Scientist: A tryptophan sits on a helix of our target, a DUF4288 domain-containing protein from an unclassified Xanthomonas, and a nanobody is designed against that surface. Each chain is numbered sequentially, with no antibody scheme.

The target is: MPAYLYTVWFRDNAVDQCEQDHEWPACIEIVAPHAELAAAWGTALASDYARRHVGLTRLGQSIEALAAGPSGKLPLVQYGAPATDAEIGW

The starting nanobody, our first reference, is: EVQLVESGGGLVQAGGSLRLSCVASGITVDDDITAWYRQPPGNERDWVATIFGDRTADADSVKGRFTVSRDNAKNTLYLQMNSLEPEDTATYYCWDISLNIWGQGTLVTVSS

In silico complex, binder last:
């Protein structure tokens, strides 16, 4: 089954606004039948994460096919299978 | 108080069908990620199926046999189980991932 790299950018609006916005990419690898489903699951996980963290805004996301399969260096989840924050790593 | 209550379990012969219900109170389930899990006797809980938005996903072990659905008017999630096998014997739980809330479970026994 194909693997994809899902990346979402977050901004924490509770951090010192006078200096800079704190923005970072959150990454996870998703096994899914195709890119659209991988992106949908990533979006669901990211939306749920942002809902639980006050002041966090999603800026954008991307999905990339992993031609060589899972990297072994990032958390790996399956489409639709629930994962904890510890398993996601964000 | 937020609760998830499963019902619909029972004894059924192999090849039979059963529909489980998960009624939510204190929350609206239409936007949540909600999943069905099962715990076979003496084993850990295993993922069965998830509904999120208008999409569903299911584990390979139940693919083609189980269907998850939602009735938003009743704030209820369903698991339609067809072509039941003895290996499907388990306590079935629904889970709201965002709130980390589990129901009490409903027992399904599939006899050969």
């Amino acid at each position: 089954m194909p693997a994809y790299l899902y990346t979402v950018w977050f901004r924490d609006n509770a951090v010192d606004q006078c200096e800079q916005d704190h923005e970072w990419p959150a990454c996870i690898e998703i096994v899914a039948p195709h890119a659209e489903l991988a992106a949908a699951w990533g979006t669901a996980l990211a939306s749920d994460y942002a809902r639980r963290h006050v002041g966090l805004t999603r800026l954008g996301q991307s999905i990339e096919a992993l031609a060589a399969g899972p990297s072994g260096k990032l958390p790996l989840v399956q489409y639709g299978a629930p994962a904890t924050d510890a398993e996601i790593g964000w | 108080e937020v609760q998830l209550v499963e019902s619909g379990g029972g004894l059924v012969q192999a090849g039979g069908s059963l529909r489980l219900s998960c009624v939510a109170s204190g929350i609206t389930v239409d936007d949540d990620i909600t999943a069905w899990y099962r715990q076979p006797p003496g084993n850990e809980r295993d993922w069965v199926a998830t509904i999120f938005g208008d999409r569903t996903a299911d584990a390979d072990s139940v693919k083609g046999r189980f269907t998850v659905s939602r009735d938003n008017a009743k704030n209820t999630l369903y698991l339609q189980m067809n072509s039941l096998e003895p290996e499907d014997t388990a306590t079935y739980y629904c889970w709201d991932i965002s709130l980390n809330i589990w129901g009490q479970g409903t027992l399904v026994t599939v006899s050969s």

Colleague: That is target Trp41. Nanobody Ile33 and Phe52 rest against its helix, while framework Tyr37 and Trp47 cover the target loop around Pro82. All structures and binding effects here are computed predictions, not laboratory measurements.

Scientist: What does Phe52Lys/Gly53Leu do in CDR2?

Colleague: It is expected to be a much weaker binder, with no reliable pose. Phe52 normally nestles among target Ala40, Trp41, Ala44 and Tyr79, while Gly53 makes no consistent contact. A charge probably suits that hydrophobic patch poorly, but either substitution could be responsible.

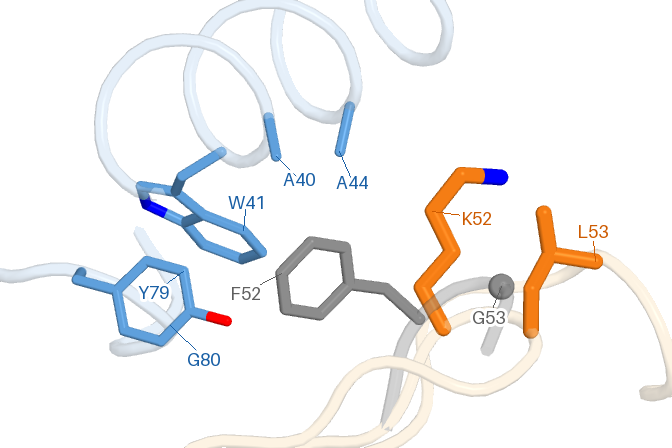
Phe52Lys/Gly53Leu overlaid on the reference pose near target Trp41 and Tyr79, with old side chains gray, new ones orange and target residues blue. In every panel, a dashed line is a polar contact in that particular model; a bond that most other predictions lack is treated as absent in the text.

Scientist: And Ser98Arg, in CDR3?

Colleague: Expect a far weaker binder. Ser98 hydrogen-bonds to target Asp48, whereas arginine only grazes Asp48 and Arg51, perhaps too long and too near another positive charge. Nanobody Thr56 and Ile97 also lose their contacts.

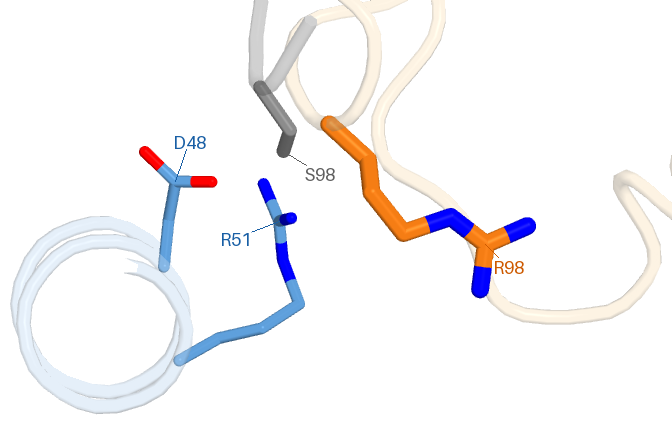
Ser98Arg beside target Asp48 and Arg51.

Scientist: How about Phe52Asp/Thr56Trp?

Colleague: This mutant is also expected to bind much more weakly, and its placement is uncertain. Aspartate brings charge to the hydrophobic patch, and tryptophan adds bulk where the Thr56 backbone hydrogen-bonds to target Tyr79. Their effects cannot be separated.

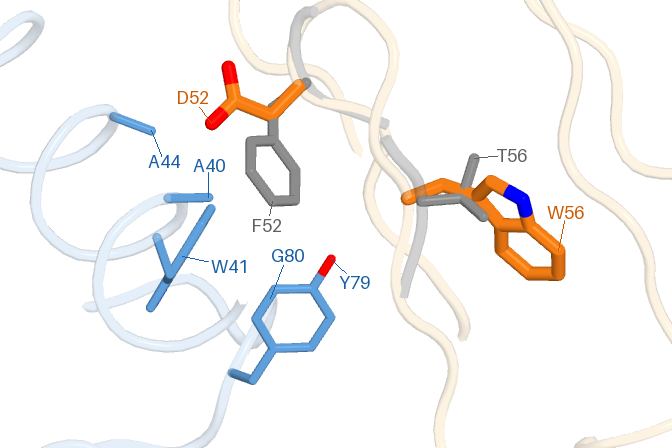
Phe52Asp/Thr56Trp overlaid on the reference pose near target Trp41 and Tyr79.

Scientist: What happens with Ala57Lys?

Colleague: A far weaker binder is predicted, again without a dependable pose. Ala57 in CDR2 lies against target Tyr79 and Gly80, where there may be no room for a long, charged side chain.

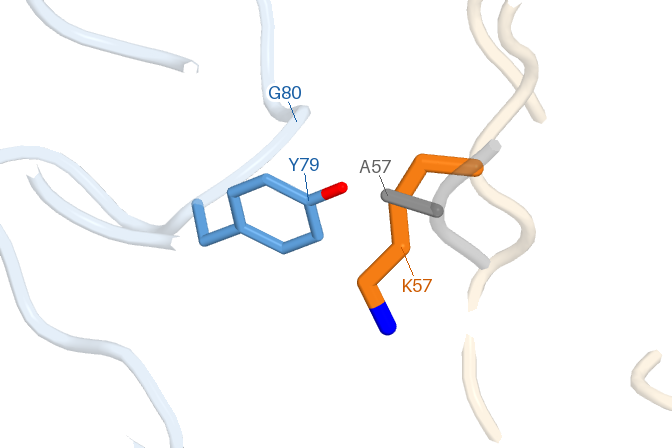
Ala57Lys beside target Tyr79 and Gly80.

Scientist: And Phe52Met/Trp95Ile, which stays hydrophobic?

Colleague: It is expected to be a much weaker binder, with no convincing placement. Aromatic rings disappear from both the Trp41 patch and target Pro82, which CDR3 Trp95 touches. Either loss might matter.

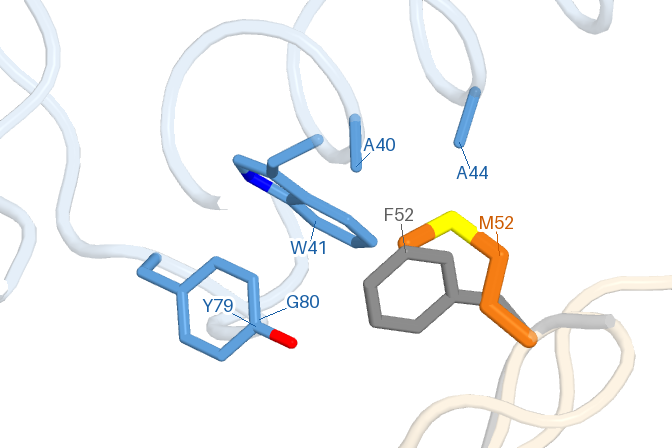
Phe52Met overlaid on the reference pose near target Trp41 and Tyr79.

Scientist: What about combining Ala57Lys/Ser98Arg?

Colleague: The pair is predicted to bind far more weakly, as each does alone. No trustworthy pose remains to replace the contacts with target Tyr79, Gly80 and Asp48.

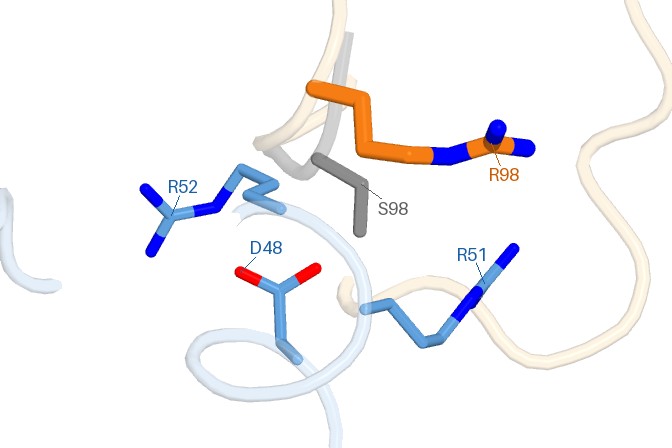
Ser98Arg near target Asp48, Arg51 and Arg52.

Scientist: How does Phe52Val fare by itself?

Colleague: A much weaker binder is expected, and the pose is unresolved. This isolates position 52: valine is presumably too short to span the patch from target Ala40 to Tyr79.

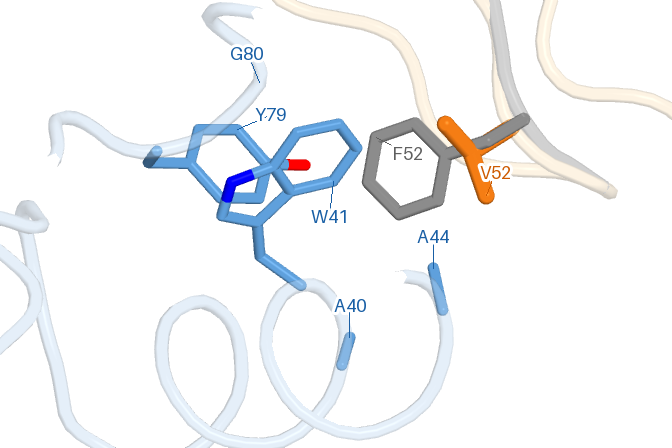
Phe52Val overlaid on the reference pose near target Ala40, Trp41 and Tyr79.

Scientist: And Phe52Leu?

Colleague: Here too the prediction is a far weaker binder with no settled pose. Leucine is larger than valine and still hydrophobic, which suggests that the patch needs a broad, flat ring.

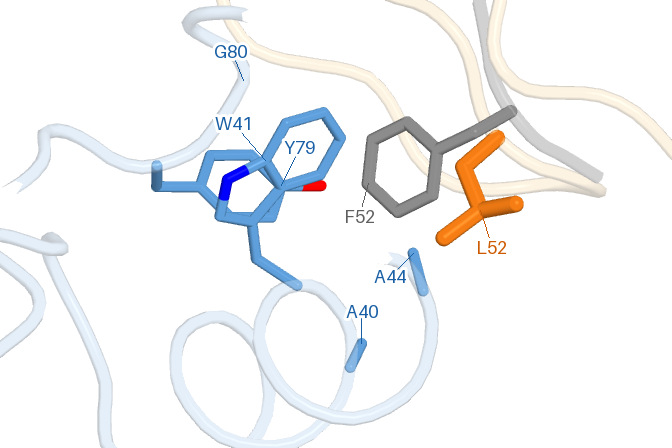
Phe52Leu beside target Ala40, Trp41, Ala44 and Tyr79.

Scientist: What does Ile97Arg do in CDR3?

Colleague: It is expected to be a stronger binder and becomes the reference. Isoleucine rests on target Pro82, whereas arginine forms salt bridges with Asp48 and Asp85 and hydrogen-bonds to the Ala83 backbone. These apparently outweigh repulsion from nearby target Arg52. Nanobody Ile33 also gains contact with Leu45.

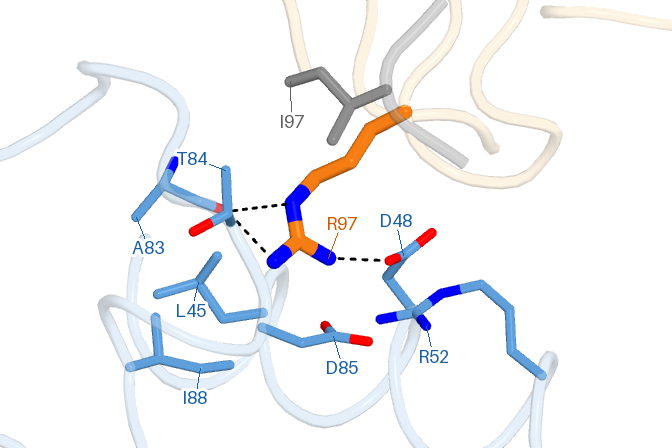
Ile97Arg among target Asp48, Arg52, Ala83 and Asp85.

Scientist: And Ile33Val, in CDR1?

Colleague: The predictions make it a much weaker binder than the new reference. Isoleucine reaches target Trp41, Ala44 and Leu45, but valine keeps only Trp41. One carbon less seems to leave this surface underfilled.

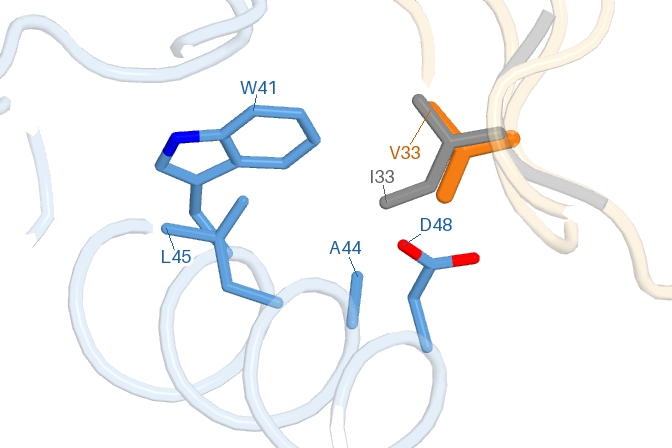
Ile33Val beside target Trp41, Ala44 and Leu45.

Scientist: What about Arg55Tyr in CDR2?

Colleague: A stronger binder is expected, so the reference now carries Tyr55 alongside Arg97. The salt bridge to target Glu36 becomes a hydrogen bond, contact with Ala40 remains, and the ring reaches Leu37. That added packing may account for the gain.

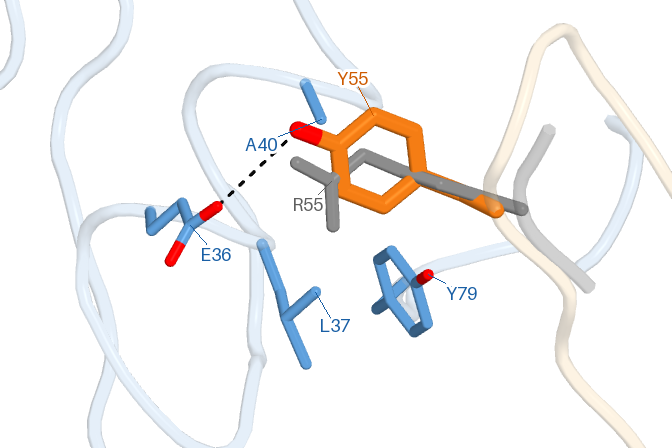
Arg55Tyr beside target Glu36, Leu37 and Ala40.

Scientist: How does Arg97Leu compare?

Colleague: It is expected to be a far weaker binder. Leucine touches target Asp48 but cannot reproduce the salt bridges or the bond to Ala83, which supports a need for positive charge here. Nanobody Ser98 gains hydrogen bonds to Asp48 and Arg51, but Ile33 loses Leu45, and Phe52 and Thr56 lose Tyr79.

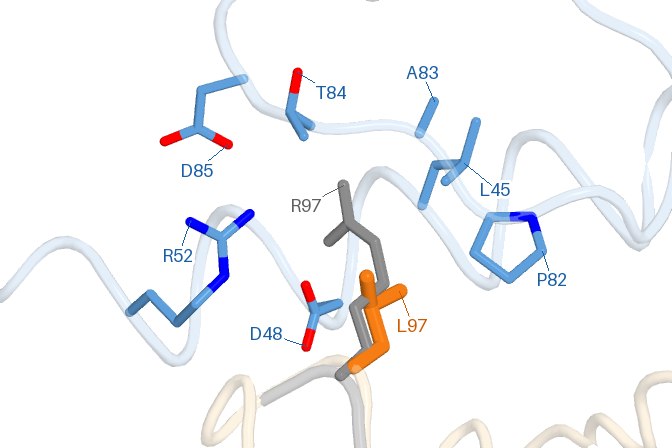
Arg97Leu near target Asp48, Ala83 and Asp85.

Scientist: And Tyr55Phe?

Colleague: Removing the hydroxyl gives a much weaker predicted binder. The ring leaves target Glu36 and Leu37 for Trp41 and Gly80, while keeping Ala40. Nanobody Phe52 loses Ala40, Trp41 and Tyr79, and Asp32 comes near the like-charged target Asp48. The new ring may be competing with Phe52 for its patch.

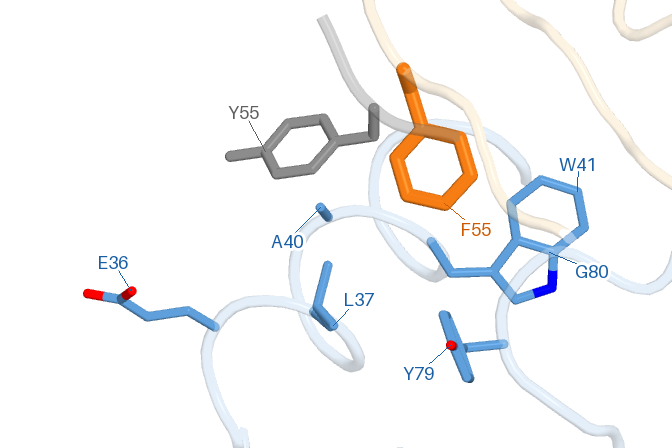
Tyr55Phe near target Glu36, Leu37, Trp41 and Gly80.

Scientist: What about Phe52Trp?

Colleague: It is expected to be about as strong a binder as the reference, which keeps Phe52. Tryptophan retains target Trp41, Ala44 and Tyr79 and trades Ala40 for Gly80, consistent with a preference for aromatic rings.

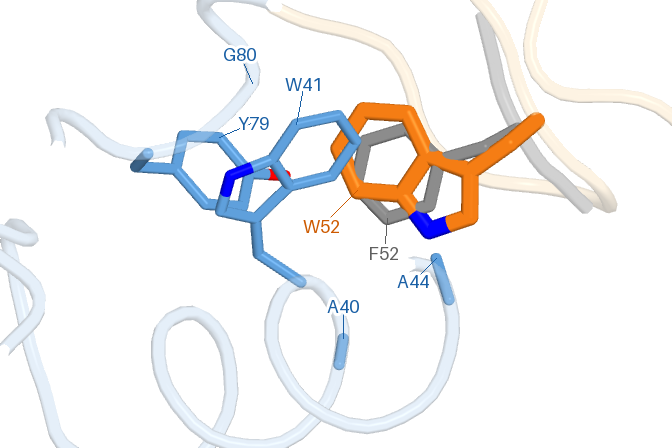
Phe52Trp beside target Trp41, Ala44, Tyr79 and Gly80.

Scientist: And Ala35Tyr/Tyr55Glu?

Colleague: This mutant is expected to be a stronger binder, and both substitutions enter the reference. In CDR1, Ala35 only brushes target Pro82, while tyrosine packs against it and nanobody Trp95 loses that contact. Glu55 keeps Leu37 but gives up Glu36 and Ala40, so bonding to Glu36 seems dispensable here. Nanobody Arg97 and Ser98 also gain contacts with Asp48. Neither substitution appears alone, so neither can take the credit.

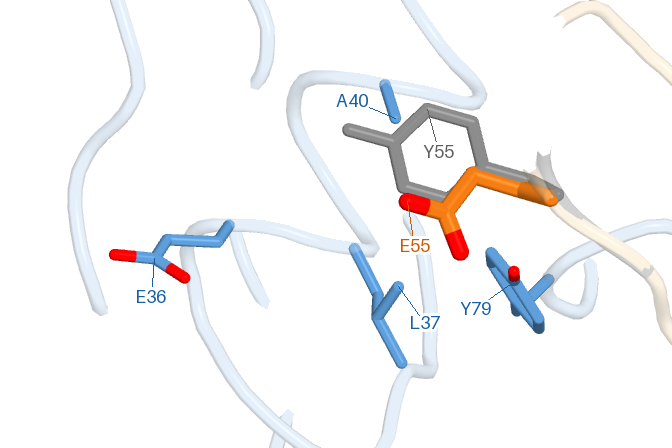
Tyr55Glu near target Glu36, Leu37 and Ala40.

Scientist: What does Asp32Phe/Glu55Leu do?

Colleague: Expected binding is essentially unchanged, so the reference stands. In CDR1, Phe32 replaces a salt bridge to target Arg51 with packing against it. Leu55 touches Leu37 as glutamate does, and nanobody Ser98 gains side-chain hydrogen bonds to Asp48 and Arg51. Both positions may be tolerant, or the effects may cancel.

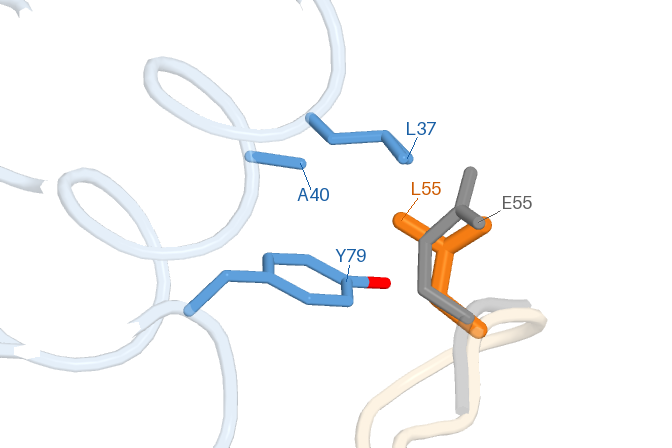
Glu55Leu near target Leu37 and Ala40.

Scientist: Which design is best overall?

Colleague: Ala35Tyr/Arg55Glu/Ile97Arg, relative to the start. It is expected to be a much stronger binder than the starting nanobody, and its interface is modelled with confidence.

Its sequence is: EVQLVESGGGLVQAGGSLRLSCVASGITVDDDITYWYRQPPGNERDWVATIFGDETADADSVKGRFTVSRDNAKNTLYLQMNSLEPEDTATYYCWDRSLNIWGQGTLVTVSS

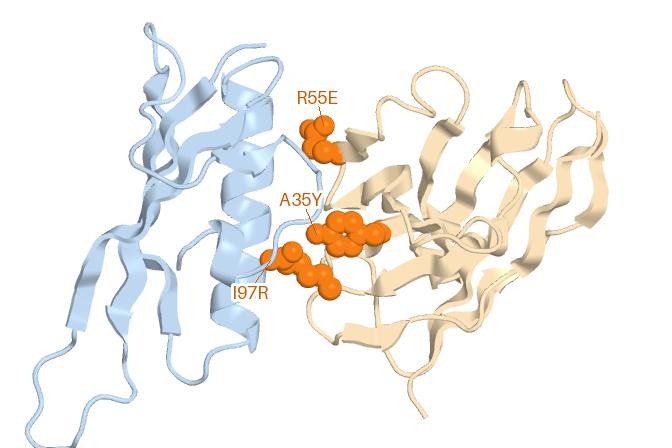
The final complex, with the target pale blue, the nanobody pale orange and side chains that differ from the start as orange spheres.

Scientist: So what does this target want from a binder?

Colleague: The predictions favor an aromatic ring, phenylalanine or tryptophan, at nanobody position 52 against target Trp41, with isoleucine at 33 reaching Ala44 and Leu45. They favor arginine at 97, linking target Asp48 and Asp85, and small residues at 57 and 98. Nanobody Tyr35, Tyr37 and Trp47 surround target Pro82, while Thr50 and Thr56 hydrogen-bond to the same loop. Position 55 accepts varied side chains, and the favored ones touch target Leu37. The substitutions to avoid are non-aromatic residues at 52, valine at 33, leucine at 97, phenylalanine at 55, and long, positive side chains at 57 or 98.